# Side-chain changes in a helical minibinder against Methanocella CcmA

The target was CcmA from Methanocella, annotated as an integral membrane protein involved in cell shape determination. The sequence used may represent a single domain.

Target sequence: MASIRAHRESNTLIIMKNSSYARPITHRVNLIMGINARCMERVAIDGNLELGKNAQVTGNVRARDVILGPGSIIYGDLFVDGDLKALDNARVMGHVKVAGAAFIRPGARFGSLDAGGLIEIQGKPPSKHIKGKIVITEDAVEENKGIKANPKKDKKPKGKGLFWFIKK

The site lay mostly on strands and their adjoining loops, where hydrophobic side chains sat among charged ones. Against it lay a 77-residue minibinder with two helices.

Starting binder sequence: MRYTKKQLTKIWSQLWNRLDELVEKLDQVGEDDGEEKSKLSKEIIQAIIDMAQFVDDVVADARKQGELDSRLAQLAQ

Computed backbone of the complex, before any changes:
């Protein structure tokens, strides 16, 4: 069954759309998983990972930079050696640990999140358990209007949380 | 330019539909046509880059919506 392709010139494995791949991926490669692609085992790569819309990984995942496509799901833990970008409604059931920065779109949900760099969240945080420097952009923008909003009082990141303006 | 969840999902789906078509074409190319396989693989990689670029655009737009941070950007001067 040819559910996976290797492109040597870019050092990339490609899991075909709507395909299920039932072996661990433990190579020194980049990995692209197509729309609705499934990996039924763990992924441990040195390169970048991109999950297509609704793609799923049953096991734990480790990669360098990671983009989680809309609606994609990792059922295990996610370890990102670089930066994470999680798109709308992406989900990681386990713990997410990011060495670098994280950018989180609305609807993403994680069991927990720990990032070494800036965690930029649009809207509601993806977890009640977040460790790192957090900036929430959509809530800050939505506030204002002609009538004062509730004077904010508590930011409520559970257990930690600094509102932190980062350059740029 | 502001990306709602519905607009972002629509644009993202369009980008993934293109990627999906390229992956299906790659699966259909015979092994003796290495030139076409290489071309499709490069197009797949470019499609992934385009998705990453779109994500960068989404991040930049989020910063515009939270504009106070851009006044602090002069700290780099």
């Amino acid at each position: 069954m040819a559910s996976i392709r290797a492109h040597r010139e870019s050092n990339t494995l490609i899991i075909m759309k709507n395909s299920s791949y039932a072996r661990p991926i433990t190579h020194r490669v980049n990995l692209i998983m197509g729309i609705n692609a499934r990996c039924m085992e763990r992924v441990a790569i040195d390169g970048n990972l991109e999950l297509g819309k609704n793609a799923q990984v049953t096991g734990n995942v480790r990669a360098r930079d990671v983009i989680l496509g809309p609606g994609s799901i990792i059922y295990g833990d996610l370890f990102v050696d670089g930066d994470l970008k999680a798109l709308d409604n992406a989900r990681v059931m386990g713990h997410v640990k990011v060495a670098g920065a994280a950018f989180i779109r609305p609807g993403a949900r994680f069991g927990s999140l720990d990032a070494g760099g800036l965690i930029e969240i649009q809207g509601k945080p993806p977890s009640k358990h977040i460790k790192g420097k957090i900036v929430i952009t959509e809530d800050a923008v939505e506030e204002n209007k002609g009538i004062k909003a509730n004077p904010k009082k508590d930011k409520k990141p559970k257990g930690k949380g600094l509102f932190w303006f980062i350059k740029k | 330019m502001r990306y709602t969840k519905k607009q972002l999902t629509k644009i993202w789906s369009q980008l993934w539909n293109r990627l999906d078509e390229l992956v299906e074409k790659l699966d259909q190319v015979g092994e003796d046509d290495g030139e076409e396989k290489s071309k499709l693989s490069k197009e797949i990689i470019q499609a992934i880059i385009d998705m990453a670029q779109f994500v960068d655009d989404v991040v930049a737009d989020a910063r515009k919506q939270g504009e106070l941070d851009s006044r602090l950007a002069q700290l780099a001067q």

The target's hydrophobic residues at the site included M16, I32, I35, I67, L87 and F103, and its charged ones included R5, E50, K85, D88, R105 and E120. Nothing was assayed: all structures and effects on binding were predicted by a model. Each variant was made from the current lead, the best design up to that point, and compared with it. Changes always refer to binder residues.

1. A52R replaced an alanine in helix 2 that only grazed target I67. For this variant, predicted binding improved greatly over the starting design. The arginine formed a salt bridge with target E50, the binder shifted its pose, and binder W12 gained a hydrogen bond to the backbone of target L51. The long, positive side chain probably helped by reaching a charge that alanine could not, though the repositioning may also have contributed. This variant became the current lead.

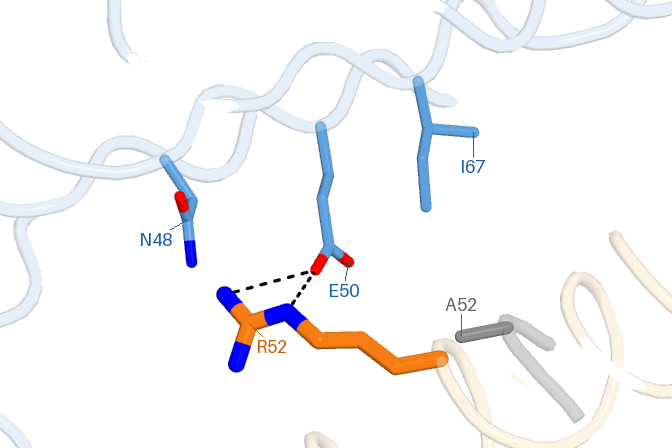
A52R with target N48, E50 and I67, showing the old side chain in gray, the new one in orange and target residues in blue. Dashes in these pictures mark polar contacts in a single prediction; some don't hold up in repeat predictions, and the text doesn't count them.

2. V58D put an acid in place of a helix 2 valine that rested against target F103. The binder bearing it was predicted to engage the target far less tightly than the current lead. The aspartate formed a salt bridge with target R105 but gave up the contact with F103. Removing water from a carboxylate beside an aromatic ring is costly, and the new ion pair apparently could not repay that cost. Valine was kept.

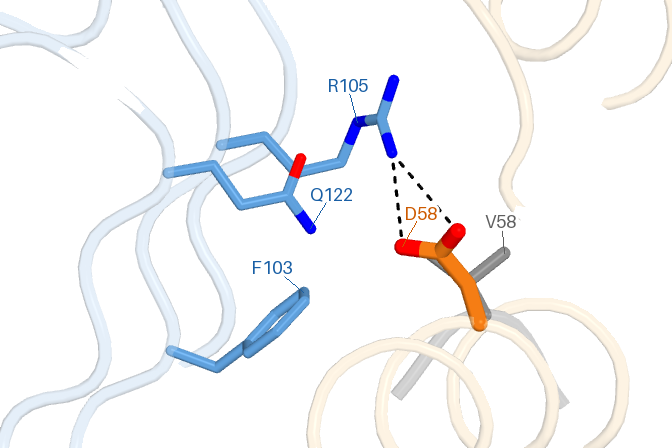
V58D beside target F103, R105 and Q122.

3. R63E/A73G changed two helix 2 residues: an arginine paired with target E120 and an alanine with no lasting target contact. Assessed against the target, the variant showed a loss in computed affinity. The new glutamate put a negative charge near E120, while the glycine made no steady contact. Repulsion in place of attraction is a likely cause, but glycine can also destabilize a helix, and the two effects were not separated. Neither change was kept.

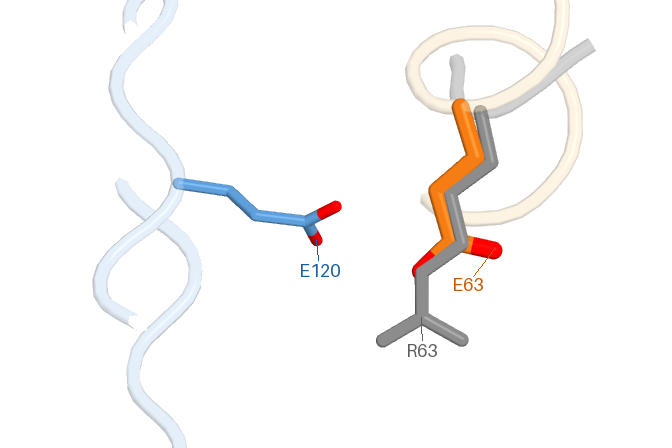
R63E beside target E120.

4. K5T/L8V shortened two side chains early in helix 1, where the lysine had touched target D88 and the leucine target L87 and R105. The takeaway was that modelled binding improved. The threonine hydrogen-bonded to D88, and the valine lay against L87 and D88. The pose also shifted, and binder A62 met target Q122. Shorter side chains may have let this end settle more favorably, although neither change can be credited alone. Both were carried forward with A52R.

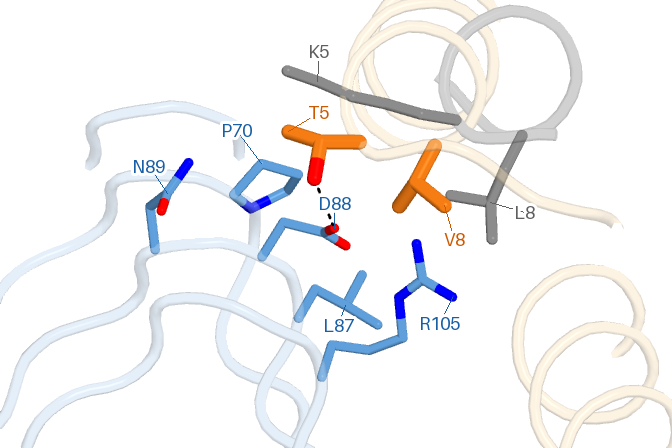
K5T/L8V among target P70, L87, D88, N89 and R105.

5. D27W replaced a helix 1 aspartate that formed a salt bridge with target R5. This led to about the same predicted affinity. The tryptophan still lay against R5, without the charge pairing. Aromatic rings can interact favorably with arginine, so one interaction may have replaced another, or the bridge may have been worth little. The current lead stayed as it was.

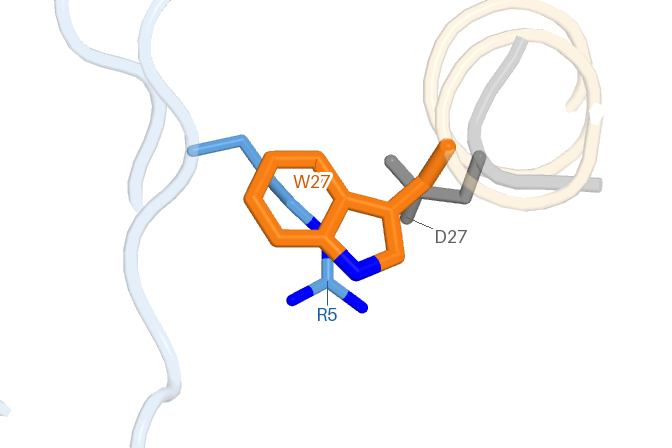
D27W next to target R5.

6. W16S removed a large helix 1 side chain that touched target I14, M16 and the stretch from I32 to I35, and hydrogen-bonded to the backbone of target M33. For this variant, binding was predicted to improve. The serine touched only I35, but binder W12 gained contact with target E50, and binder D20 hydrogen-bonded to the backbone of target K17. Despite its many contacts, the bulky ring may have held neighboring residues away from better positions. W16S joined the current lead.

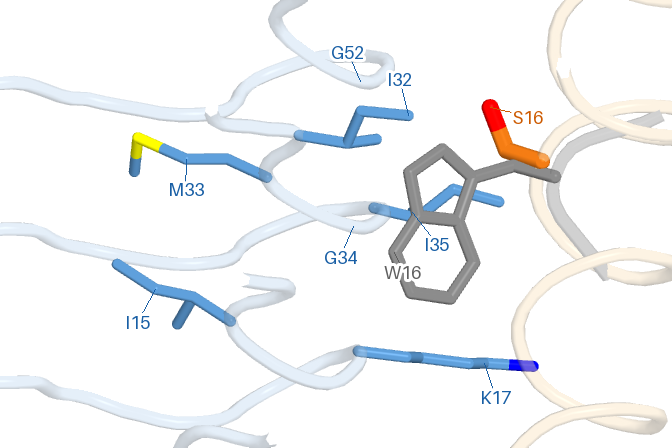
W16S with nearby target residues, including K17, I32, M33, G34 and I35.

7. V8F enlarged the helix 1 valine that sat against target L87 and D88. The binder bearing it was expected to hold the target less tightly than the current lead. The phenylalanine touched L87 and target R105, as the original leucine had. Binder W12 lost contact with target E50 and G52, and binder A62 with target Q122, suggesting that bulk here disturbed the fit elsewhere. Valine stayed.

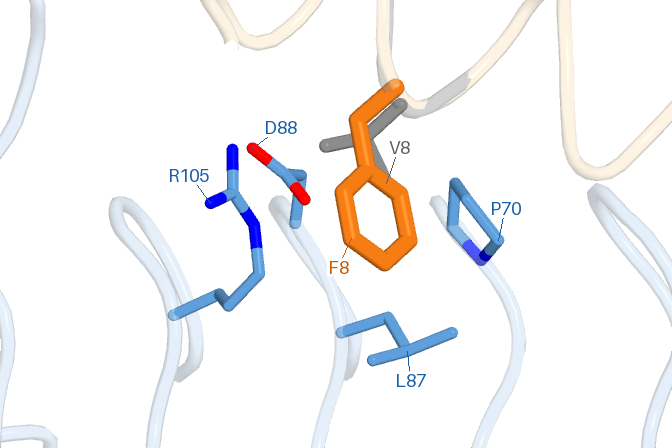
V8F among target P70, L87, D88 and R105.

8. D20L replaced the helix 1 aspartate that hydrogen-bonded to the backbone of target K17. Modelled against the target, the variant showed essentially no change in affinity. The leucine lay along target M16, K17 and G34, so added nonpolar contact may have offset the lost hydrogen bond. The change was not adopted.

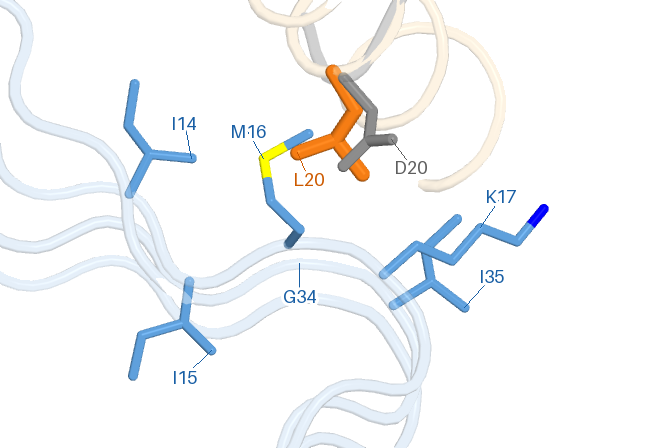
D20L with nearby target residues, including M16, K17 and G34.

9. V23S placed a small polar residue in helix 1, where valine had touched target R5 and M16. The prediction here was that binding held steady. The serine kept the M16 contact and hydrogen-bonded to R5 through its backbone. Nearby, binder D20 gained contact with M16 as binder E24 lost it, and such small adjustments plausibly balanced out. The current lead was retained.

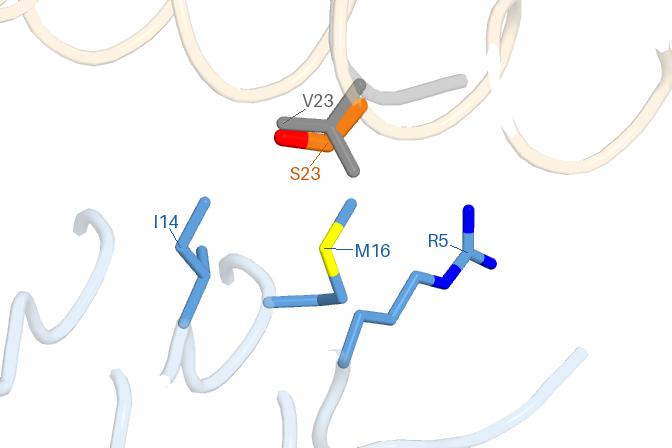
V23S beside target R5, I14 and M16.

10. V58L lengthened the helix 2 valine that leaned on target F103. Predicted affinity came out level with the current lead. The leucine only brushed target L87 and F103, and binder A62 lost contact with target Q122. Taken with V58D, this suggested that nonpolar character mattered more here than exact shape. Valine again remained.

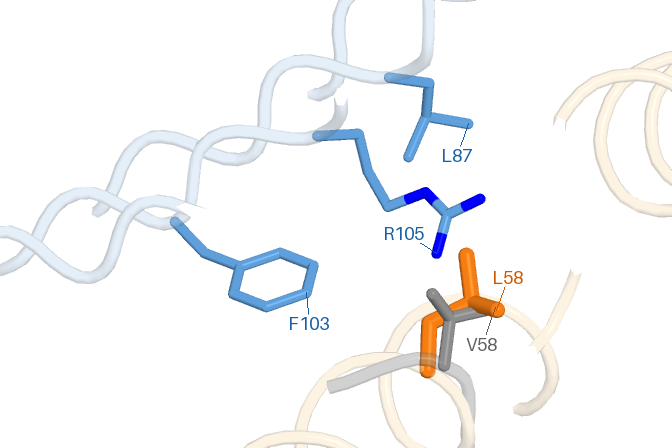
V58L near target L87, F103 and R105.

11. I45Y put an aromatic ring in place of a helix 2 isoleucine that contacted target H7 and E9. For this variant, modelled binding persisted largely unchanged. The tyrosine kept H7 and touched target S10 instead of E9. This polar part of the site seemed to have room for a ring without rewarding it, and the change was set aside.

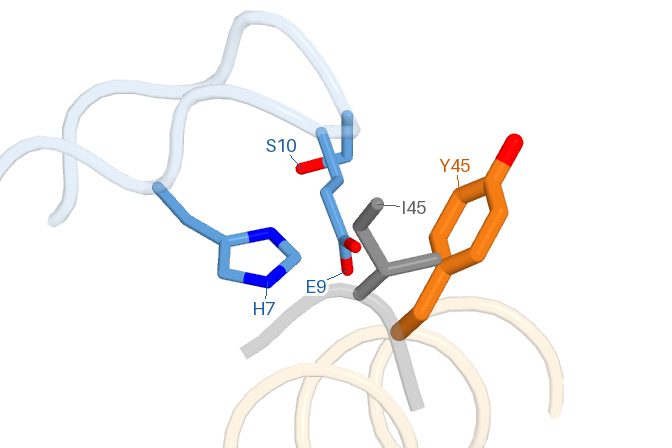
I45Y beside target H7, E9 and S10.

12. Q74I altered a glutamine near the end of helix 2 that had no persistent target contact. The resulting binder was predicted to engage about as tightly as the current lead. The isoleucine found no steady partner either, which probably explains why added hydrophobicity made little difference. Glutamine was kept.

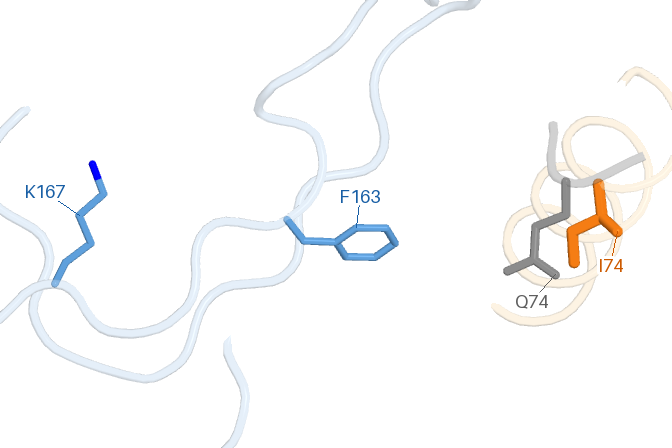
Q74I with target F163 and K167.

13. T9D introduced a charge in helix 1, where threonine touched target K53 and P70. The comparison showed no appreciable change in computed affinity. The aspartate formed a salt bridge with K53 but no longer touched P70. Water competes for charged groups, so the ion pair may have been worth no more than the contact it replaced. The current lead stood.

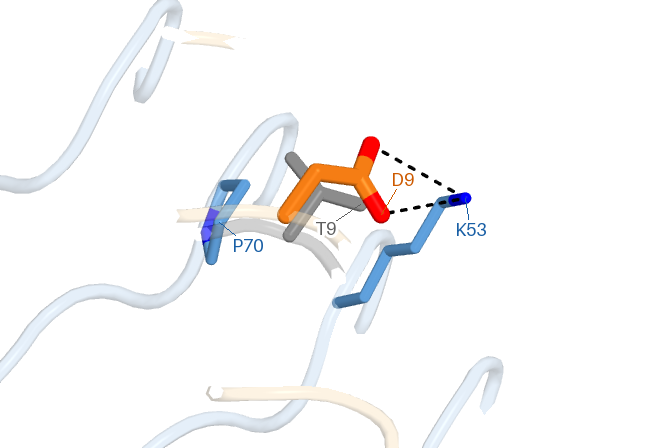
T9D next to target K53 and P70.

14. A62L enlarged a helix 2 alanine that lay against target F103 and Q122. In the model, binding held steady. The leucine kept both partners and also reached target T137. There was apparently space for it, but the extra contact brought no clear benefit, and alanine remained.

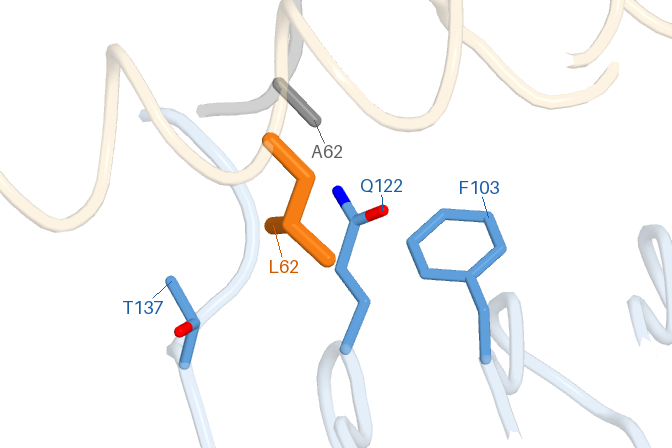
A62L among target F103, Q122 and T137.

15. V59I added a carbon to a helix 2 valine in contact with target K85 and F103. The result was parity in predicted affinity. The isoleucine touched the same residues, and the two similar, branched side chains probably did the same job. The change was not carried forward.

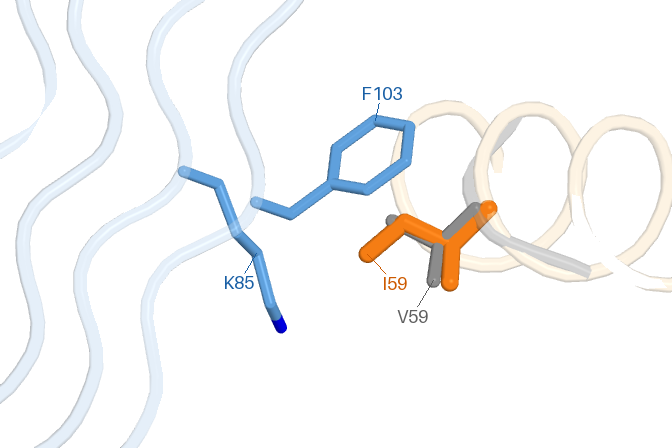
V59I beside target K85 and F103.

16. L26A trimmed a helix 1 leucine that made only glancing contact with target H7. For this variant, binding was expected to remain about the same. The alanine had no steady target contact, suggesting that the leucine had contributed little to the interface. The current lead was unchanged.

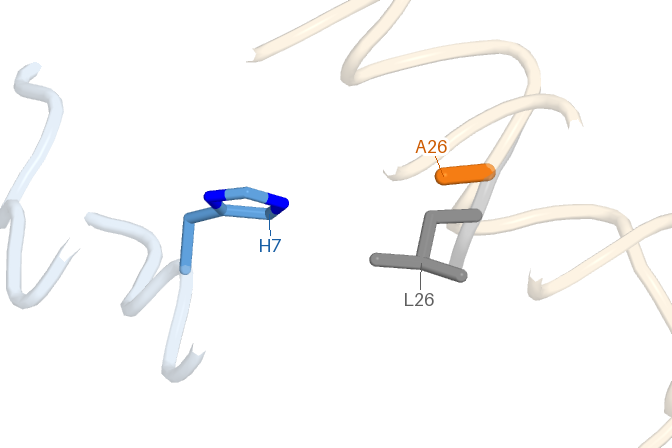
L26A near target H7.

17. D27N/S41N changed both helices: the aspartate had formed a salt bridge with target R5, and the serine had hydrogen-bonded to target H7 and E9. The binder bearing both changes was predicted to hold on about as tightly as the current lead. Binder N27 touched R5 without the bridge, while binder N41 kept the serine's hydrogen-bond partners. Binder E24 now paired with R5, perhaps compensating for the lost charge. Neither change was adopted.

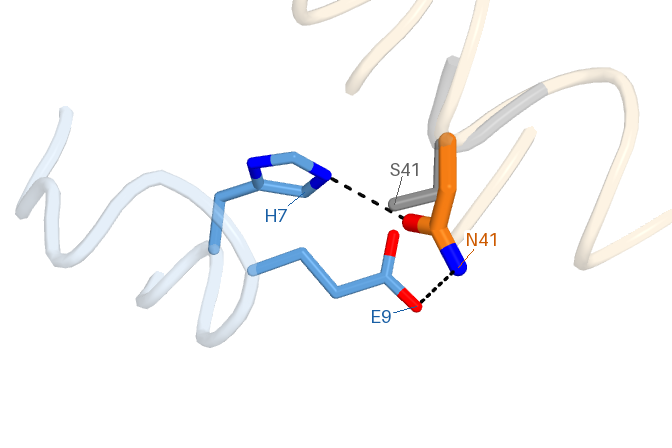
S41N beside target H7 and E9.

18. S41D put an acid in place of that same helix 2 serine, with its hydrogen bonds to target H7 and E9. Evaluated against the target, it gave no real change in predicted affinity. The aspartate kept the bond to H7 but sat near the like charge of E9. Binder K37 gained a salt bridge with E9, which may have offset the repulsion. Serine stayed.

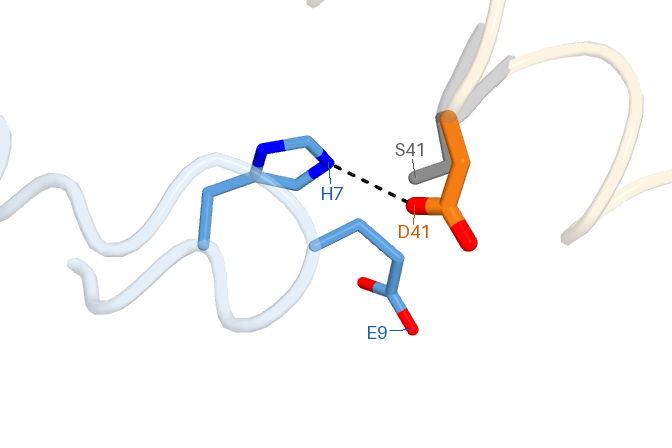
S41D beside target H7 and E9.

The best design overall was variant 6, which carried K5T/L8V/W16S/A52R. It was predicted to bind far better than the starting design, and its interface was modelled with confidence.

Final binder sequence: MRYTTKQVTKIWSQLSNRLDELVEKLDQVGEDDGEEKSKLSKEIIQAIIDMRQFVDDVVADARKQGELDSRLAQLAQ

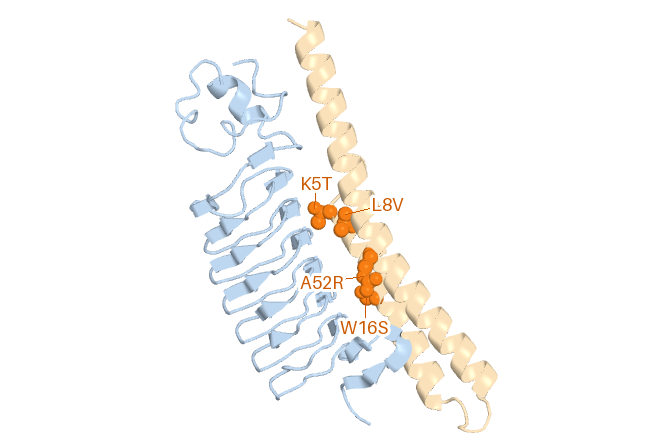
The whole final complex, with the target in pale blue, the binder in pale orange and the side chains that differ from the start as orange spheres.

On binder helix 2, the predictions favored positive charges facing the target's acids, with nonpolar residues between them. Arginine at position 52, paired with target E50, had the clearest support. Arginine at 63, opposite target E120, also appeared useful, though it was changed only alongside another residue. Position 58 called for a nonpolar side chain such as valine or leucine near target F103. Binder V55, V59 and A62 completed the contact with the patch around target L87 and F103.

On helix 1, the predictions favored small side chains around binder W12: threonine at 5 together with valine at 8 near target D88, and serine at 16 beside target I35. W12 itself lay against target I67, P70 and L87, but it was never varied, so its importance is inferred from contacts alone.

The changes to avoid were an acid at binder position 58, a bulky aromatic ring at 8 or 16, and charge reversal at 63 combined with glycine at 73. The substitutions tried at 9, 20, 23, 26, 27, 41, 45, 59, 62 and 74 were tolerated without clear benefit. An extra contact or salt bridge did not reliably raise predicted affinity, and its value seemed to depend on what it displaced and how the rest of the binder then sat.